# Substitutions in a nanobody directed at HPr

The target was the phosphocarrier protein HPr from Bacillota.

Target sequence: MQKLTYKVKKMVGIHARPASALAQFARMYQSDIKLYCQNRCANAKRMVEIMELSIHKDEEILFEICGEDECRVVKALQQYCHSYL

Starting nanobody, numbered sequentially rather than by an antibody scheme: QVQLQESGGGLVQAGGSLRLSCAASGSKVMWDTVGWYRQAPGKEREFVAGIPRSQALDYADSVKGRFTISRDNAKNTVYLQMNSLKPEDTAVYYCAVYAATGWSGIGHEMWYSQYWGQGTQVTVSS

The two are predicted to dock like this:
Amino acid sequence: MQKLTYKVKKMVGIHARPASALAQFARMYQSDIKLYCQNRCANAKRMVEIMELSIHKDEEILFEICGEDECRVVKALQQYCHSYL
Amino acid sequence: QVQLQESGGGLVQAGGSLRLSCAASGSKVMWDTVGWYRQAPGKEREFVAGIPRSQALDYADSVKGRFTISRDNAKNTVYLQMNSLKPEDTAVYYCAVYAATGWSGIGHEMWYSQYWGQGTQVTVSS
Repeated sequence: MQKLTYKVKKMVGIHARPASALAQFARMYQSDIKLYCQNRCANAKRMVEIMELSIHKDEEILFEICGEDECRVVKALQQYCHSYL
Repeated sequence: QVQLQESGGGLVQAGGSLRLSCAASGSKVMWDTVGWYRQAPGKEREFVAGIPRSQALDYADSVKGRFTISRDNAKNTVYLQMNSLKPEDTAVYYCAVYAATGWSGIGHEMWYSQYWGQGTQVTVSS
């Protein structure tokens, strides 16, 4: 299992478009990816679950990644967060 | 159910090229993301390349610059062009697809499932 924390900086909130983009990115990989904000959990591969977290700018998020490609995923997510979140 | 079939594997000398194909059969499905994975003898399966519907591609560091993933939505087919092959590329290559199987009843979200092919053997001799 790999973990990644990140503080959201580039957008006011993770609404439909950013949530759809993140979910599609996550579906590229085999690993299970869980996204946490404020003790709430979402399957990062499902847009509606991400939206239900109501993530806003300056909030800290946590990814938990578990699978055969988890080491690749944590690296890719790190770049994704810095580029888009 | 979605059935995936890889093809294009075989034996090739180091420095050679192969083009793998992954085609779906069965019911009509809307492909979202496609990935290629490989498993060498005695190793865990590893990510090779991924192509989402509308986002940037990704490649494992070990194949960047040598492999190219592409998709033909009209043919419902994904390709992996493998150039400059090395003996360490020897593995069974698997196609994995996230595909929509229907609409979610709540929130109008597409319901996606992941499907795997049976694999195609790629052997690179020195």

All structures and effects on binding were computed, not measured, and reflect how a structure prediction model judged the interface.

## Arginine 53 to glutamate and glutamine 114 to leucine

The backbone of the nanobody's Arg53, in CDR2, hydrogen-bonded to target Gln24, while Gln114 in CDR3 grazed target Tyr29 and Gln30. Replacing both was predicted to weaken binding. The mutant could not be placed reliably, and neither substitution could be blamed alone. The starting design remained the baseline.

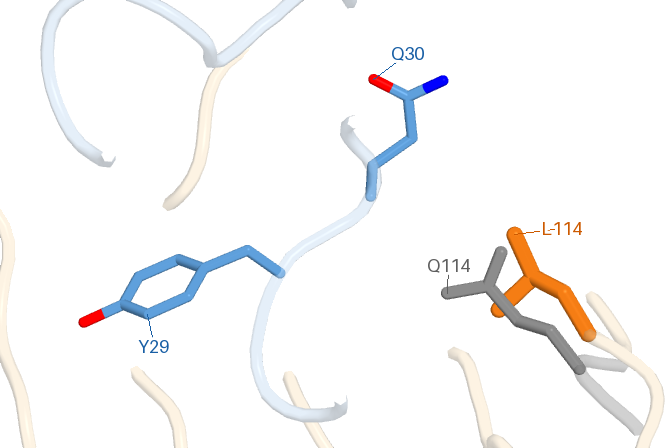
Glutamine 114 to leucine, overlaid on the baseline complex near target Tyr29 and Gln30, with the old side chain gray, the new one orange and target residues blue. Each close-up shows one of several predicted models, with close polar atoms joined by dashes; the description keeps to bonds found in a majority of the models.

## Threonine 33 to serine

Thr33 in CDR1 lay against target Gln24, Arg27 and Met28 and hydrogen-bonded to the Arg27 backbone. Serine was predicted to strengthen binding, and the mutant became the baseline.

Ser33 still touched Arg27 and Met28 but bonded to the backbone of Gln24 instead. Losing the methyl group may have let the hydroxyl sit more comfortably against the target helix. Elsewhere, nanobody Tyr98 settled against target Lys45, although some contacts were lost, including the salt bridge from nanobody Asp61 to target Lys75.

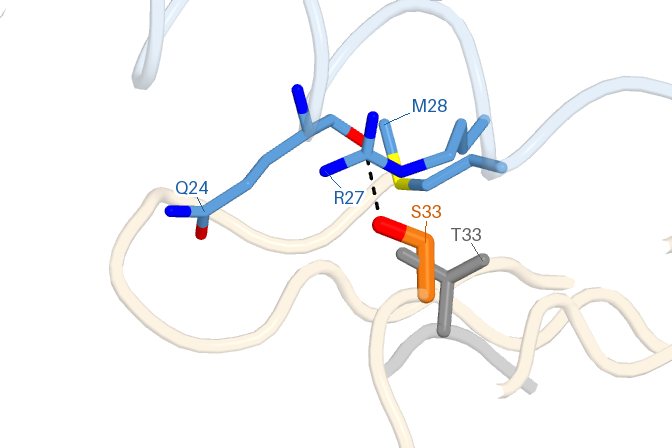
Threonine 33 to serine, with target Gln24, Arg27 and Met28.

## Serine 104 to aspartate and tyrosine 112 to glycine

In CDR3, Ser104 had no persistent target contact, and Tyr112 rested on target Arg27. Together the substitutions were predicted to strengthen binding, and both were carried forward.

Asp104 only brushed target Val48, and Gly112 made no lasting contact. However, nanobody Glu109 gained a salt bridge to Arg27 and Gln114 a hydrogen bond to the target's Tyr29 backbone, while Tyr98 lost its hold on target Lys45. Removing the ring may have opened Arg27 to a charged partner, though neither substitution was tested alone.

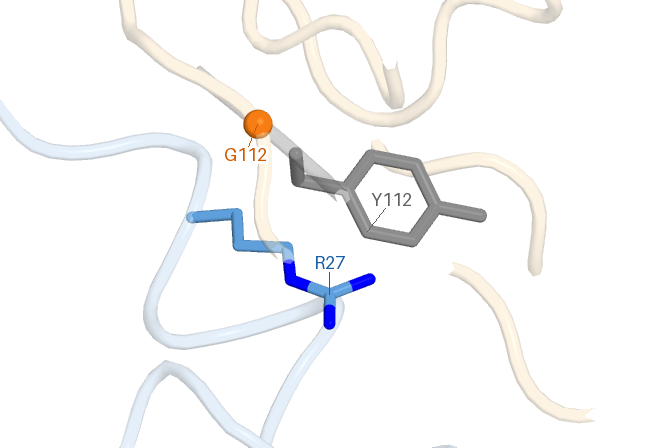
Tyrosine 112 to glycine, with target Arg27.

## Arginine 53 to serine and histidine 108 to asparagine

Nanobody Arg53 bonded to target Gln24 through its backbone, and His108 in CDR3 lightly touched target Val48. Predicted binding weakened sharply, and the pair was discarded. Ser53 still hydrogen-bonded to Gln24 and Asn108 leaned on Val48, so the contacts did not explain the loss.

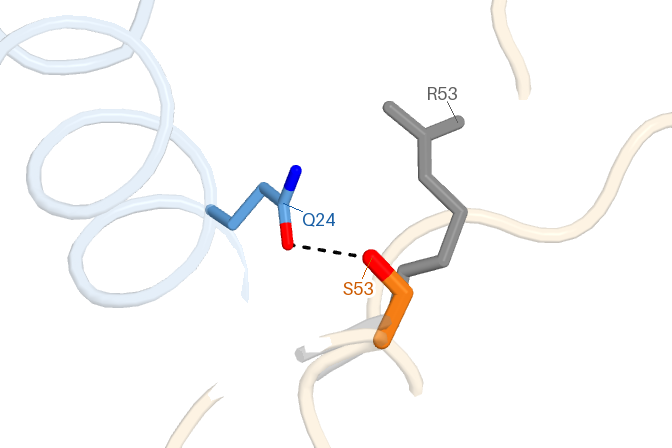
Arginine 53 to serine, with target Gln24.

## Tyrosine 98 to alanine

The CDR3 residue Tyr98 lay against target Arg27. Trimming it to alanine was predicted to weaken binding greatly, so tyrosine stayed. No dependable binding arrangement emerged. An aromatic ring offers arginine a broad surface, which a methyl group probably could not replace.

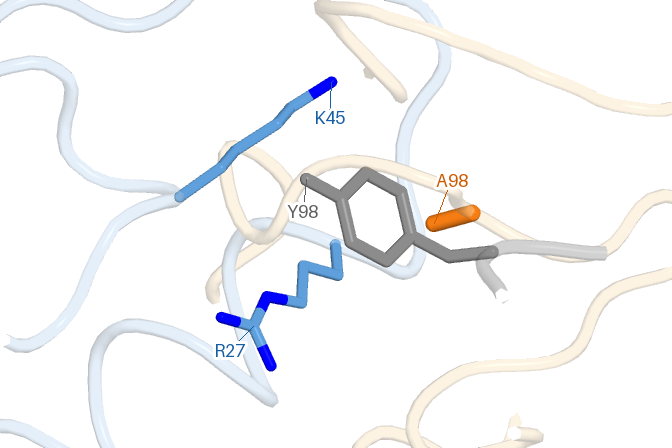
Tyrosine 98 to alanine, overlaid on the baseline complex near target Arg27 and Lys45.

## Proline 52 to lysine and arginine 53 to glycine

In CDR2, Pro52 nestled against target Gln24 and Met28, beside the backbone hydrogen bond from Arg53 to Gln24. This mutant was predicted to bind far more weakly and was set aside. Its position on HPr was uncertain. Exchanging a rigid proline for a long charged residue, next to a flexible glycine, may have disrupted the loop.

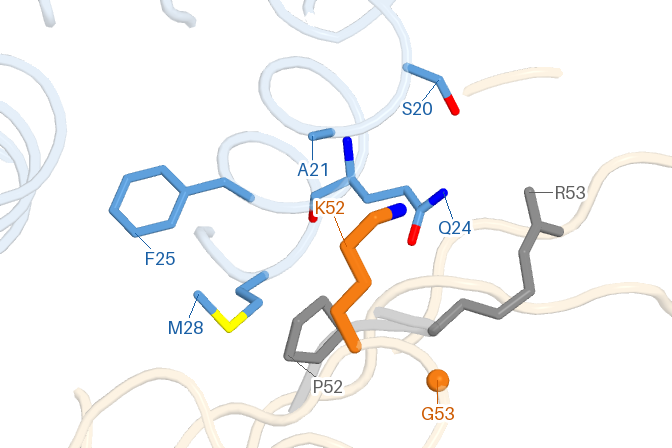
Proline 52 to lysine and arginine 53 to glycine, overlaid on the baseline complex near target Ala21, Gln24 and Met28.

## Glycine 50 to tyrosine

Gly50 in CDR2 just reached target Met28. With tyrosine there, predicted binding weakened severely, and glycine was retained. The model found no convincing complex, perhaps because the space beside Met28 could not accommodate a side chain.

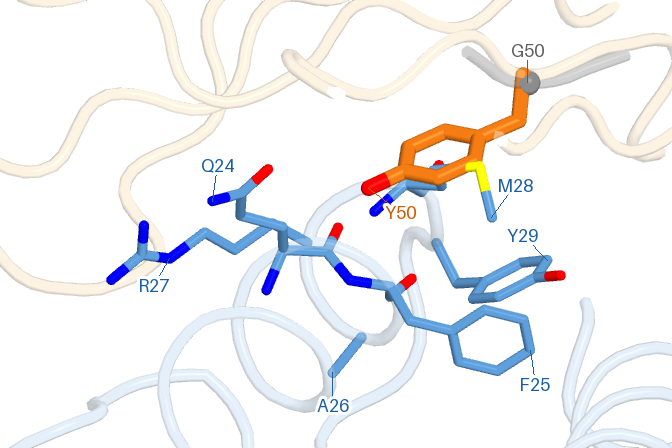
Glycine 50 to tyrosine, overlaid on the baseline complex near target Met28 and Tyr29.

## Alanine 100 to valine

Ala100 in CDR3 had no consistent contact with HPr. The substitution was predicted to strengthen binding and entered the baseline.

Val100 itself only skimmed target Arg27, but nanobody Tyr98 regained target Lys45 and His108 came to rest on target Met47. The branched side chain may have steadied CDR3. The predicted gain came even though nanobody Arg53 now lay near the similarly charged Arg27.

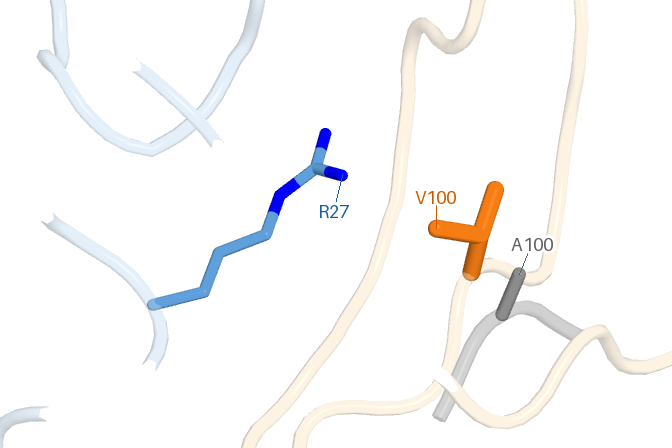
Alanine 100 to valine, with target Arg27.

## Tryptophan 31 to asparagine

Trp31 in CDR1 made no sustained contact with the target. Asparagine was predicted to weaken binding markedly and was not kept.

Asn31 also stayed clear of HPr, while nanobody Gln114 lost its bond to the target's Tyr29 backbone. The contacts explained little, but the tryptophan may have supported the nanobody's own loops.

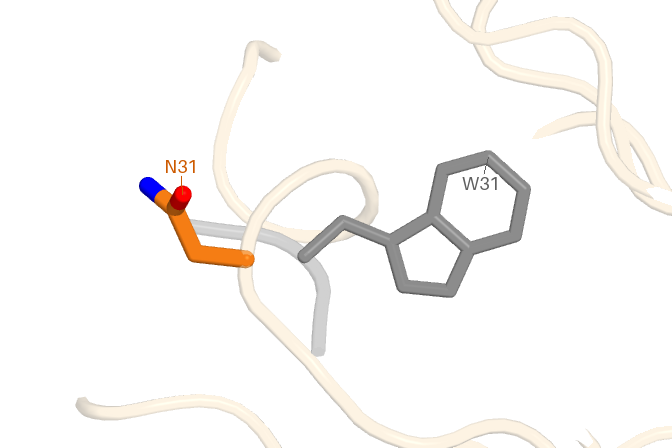
Tryptophan 31 to asparagine, with no target residue close enough to draw.

## Serine 33 to threonine and histidine 108 to aspartate

Nanobody Ser33 bonded to the target's Gln24 backbone and touched Arg27 and Met28, while His108 lay against target Met47 and Met51. The prediction was for much weaker binding, and the baseline stood.

The mutant lacked a well-defined placement. Threonine had already fared worse than serine, and a carboxylate would be expected to suit methionines poorly, but the two effects could not be separated.

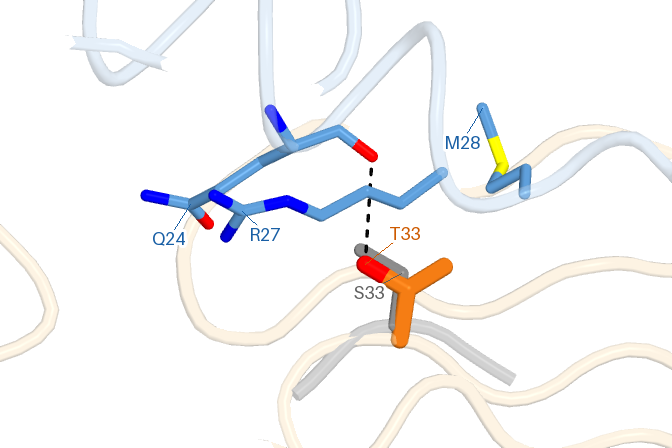
Serine 33 to threonine, with target Gln24, Arg27 and Met28.

## Serine 33 to aspartate

Nanobody Ser33, touching target Arg27 and Met28 and bonded to the Gln24 backbone, was now changed alone. Aspartate was predicted to weaken binding drastically and was rejected.

No trustworthy complex resulted. Despite the nearby arginine, a carboxylate was probably too large here, and it could not donate a hydrogen bond to a backbone carbonyl as a hydroxyl can.

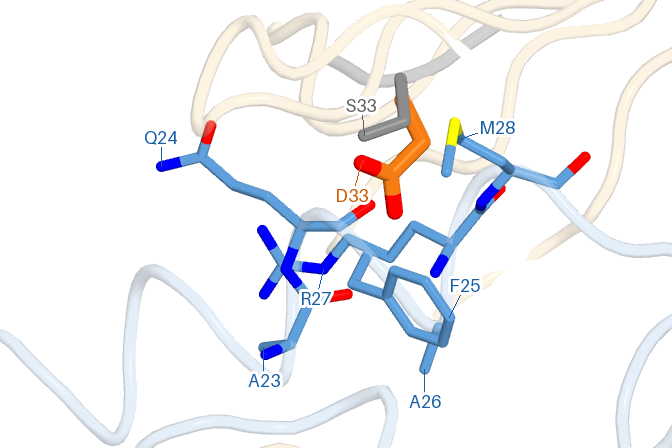
Serine 33 to aspartate, overlaid on the baseline complex near target Gln24, Arg27 and Met28.

## Glycine 50 to aspartate

Nanobody Gly50 made only glancing contact with target Met28. A large predicted weakening of binding followed this substitution, so glycine remained. The model again could not settle on a complex. Similar results for an aromatic and an acidic residue suggested a shortage of room, with charge burial a possible further cost.

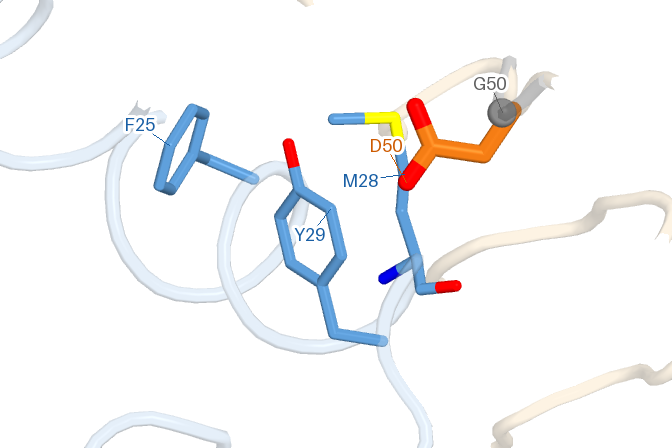
Glycine 50 to aspartate, overlaid on the baseline complex near target Phe25, Met28 and Tyr29.

## Arginine 53 to aspartate

Nanobody Arg53 rested on target Gln24, bonded to it through the backbone and lay near the positive charge of target Arg27. Reversing its charge was predicted to weaken binding substantially, and arginine stayed.

Asp53 scarcely reached Gln24. Nanobody Met110 also left target Val48 and formed a backbone hydrogen bond to target Arg46. Keeping CDR2 seated on Gln24 apparently mattered more than relieving the repulsion, consistent with the poorer predictions for every mutant lacking Arg53.

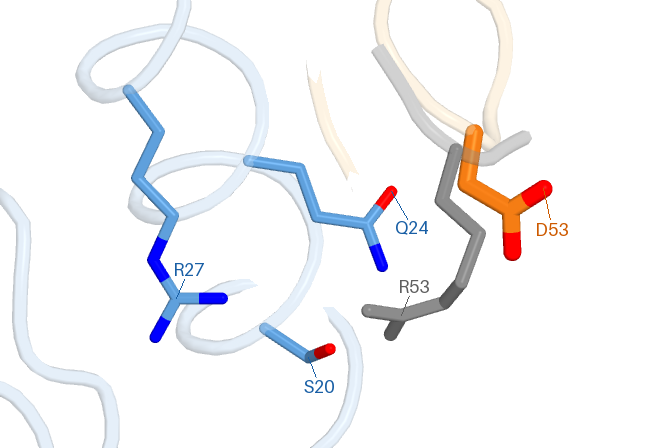
Arginine 53 to aspartate, with target Ser20, Gln24 and Arg27.

## Aspartate 32 to tyrosine and aspartate 58 to serine

Asp32 in CDR1 formed a salt bridge with target Arg27. Asp58 in CDR2 formed one with target Arg72 and hydrogen-bonded to target Tyr29. The mutant's predicted binding was far weaker, and both aspartates were retained.

Its placement was unreliable. Depriving the target arginines of these acidic partners was a plausible cause, although the share of each substitution was unknown.

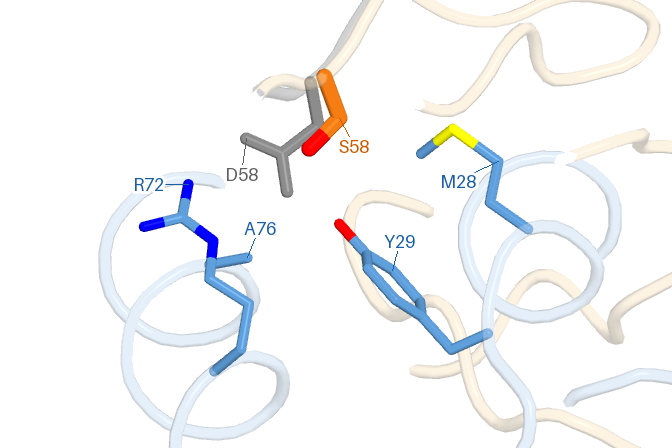
Aspartate 58 to serine, overlaid on the baseline complex near target Met28, Tyr29 and Arg72.

## Glutamine 55 to glycine

Gln55 in CDR2 leaned on target Ala21. Removing its side chain was predicted to strengthen binding, giving a new baseline.

Gly55 had no steady contact. Nanobody Asp58 moved against target Tyr29, while Pro52 lost touch with target Met28 and the Ser54 side chain stopped bonding to target Gln24. These exchanges did not clearly explain the gain, though glycine may have eased the loop's turn.

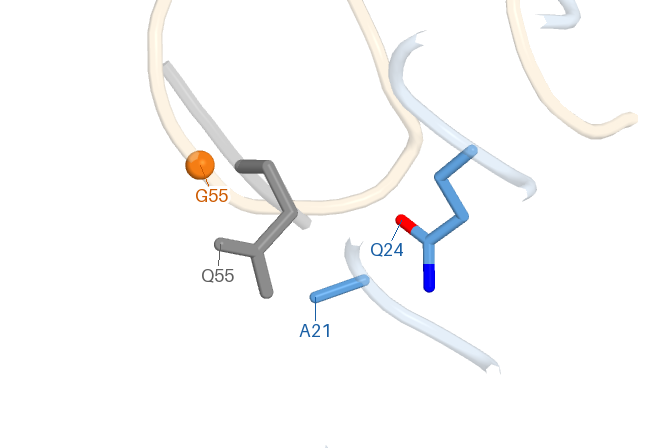
Glutamine 55 to glycine, with target Ala21 and Gln24.

## Serine 33 to alanine

Nanobody Ser33 still bonded to the target's Gln24 backbone and touched Arg27 and Met28. Alanine was predicted to weaken binding, so serine was kept.

Ala33 preserved the packing but not the hydrogen bond. Nanobody Pro52 shifted from Gln24 to Met28, and Arg53 lost its backbone bond to Gln24, although the Ser54 side chain regained one. Small size alone thus seemed insufficient without the hydroxyl.

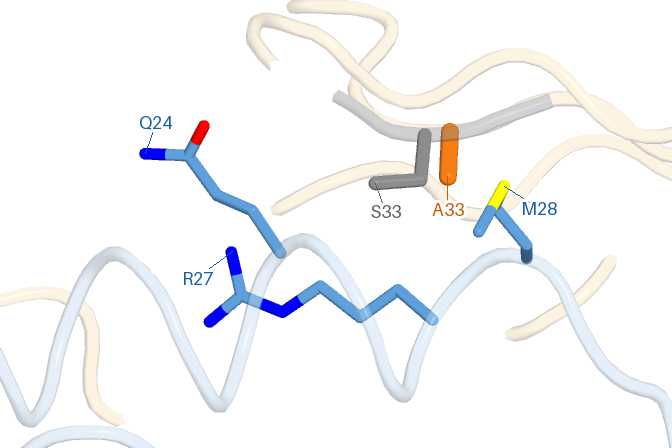
Serine 33 to alanine, with target Gln24, Arg27 and Met28.

## Tyrosine 98 to alanine

In the current baseline, nanobody Tyr98 lay against both target Arg27 and Lys45. Alanine was again predicted to weaken binding greatly and was dropped.

Ala98 made only marginal contact with Arg27. Nanobody His108 also lost target Met51, and Met110 lost target Val48, suggesting that the ring helped position the rest of CDR3.

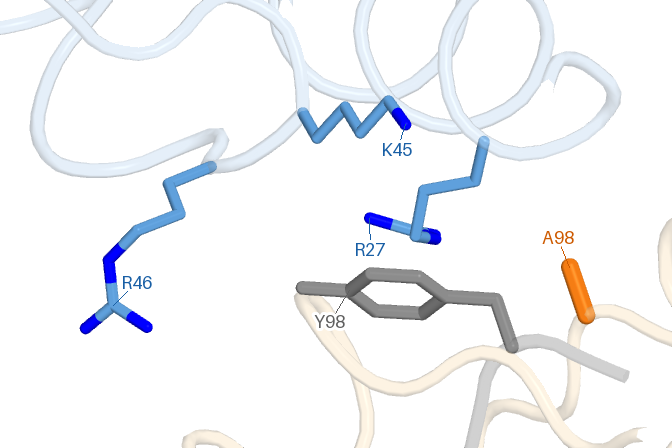
Tyrosine 98 to alanine, with target Arg27, Lys45 and Arg46.

## Tyrosine 98 to asparagine

Here nanobody Tyr98, packed against target Arg27 and Lys45, gave way to a small amide. Predicted binding weakened steeply, leaving the baseline unchanged. No credible complex was found. Asparagine, like alanine, probably lacked the reach and flat surface to engage these long basic side chains.

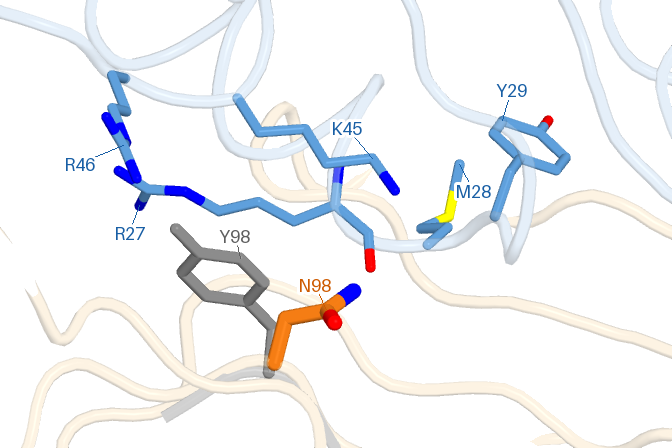
Tyrosine 98 to asparagine, overlaid on the baseline complex near target Arg27, Lys45 and Arg46.

## The resulting design

The best design combined threonine 33 to serine, glutamine 55 to glycine, alanine 100 to valine, serine 104 to aspartate and tyrosine 112 to glycine. It was predicted to bind far more strongly than the starting nanobody, with a confidently modelled interface.

Final sequence: QVQLQESGGGLVQAGGSLRLSCAASGSKVMWDSVGWYRQAPGKEREFVAGIPRSGALDYADSVKGRFTISRDNAKNTVYLQMNSLKPEDTAVYYCAVYAVTGWDGIGHEMWGSQYWGQGTQVTVSS

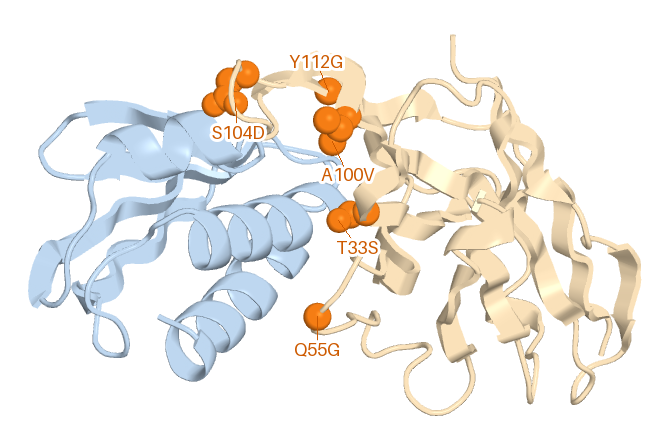
The whole final complex, with the target pale blue, the nanobody pale orange and side chains that differ from the start as orange spheres.

## What HPr wants from a binder

The predictions favored a close fit to the target helix bearing Gln24, Arg27 and Met28. On the nanobody, this meant a small hydroxyl at position 33, glycine at 50, and Pro52, Arg53 and Ser54 seated at Gln24. Target Arg27 was best served by an aromatic ring at nanobody position 98, with salt bridges from Asp32 and Glu109.

Nanobody Asp58 and Asp61 paired with target Arg72, while His108 and Met110 covered the nonpolar patch of target Met47, Val48 and Met51. Framework residues Tyr37, Arg45, Phe47 and Trp116 extended the interface across target Tyr29, Gln30, Glu68 and Asp69. These contacts were not tested individually.

Away from the main contacts, the predictions favored glycine at nanobody position 55, valine at 100, tryptophan at 31, and Asp104 together with Gly112. They disfavored bulk or charge at 50, shrinking residue 98, removing Asp32 and Asp58 together, and placing aspartate at 33 or 53, even with a target arginine close by.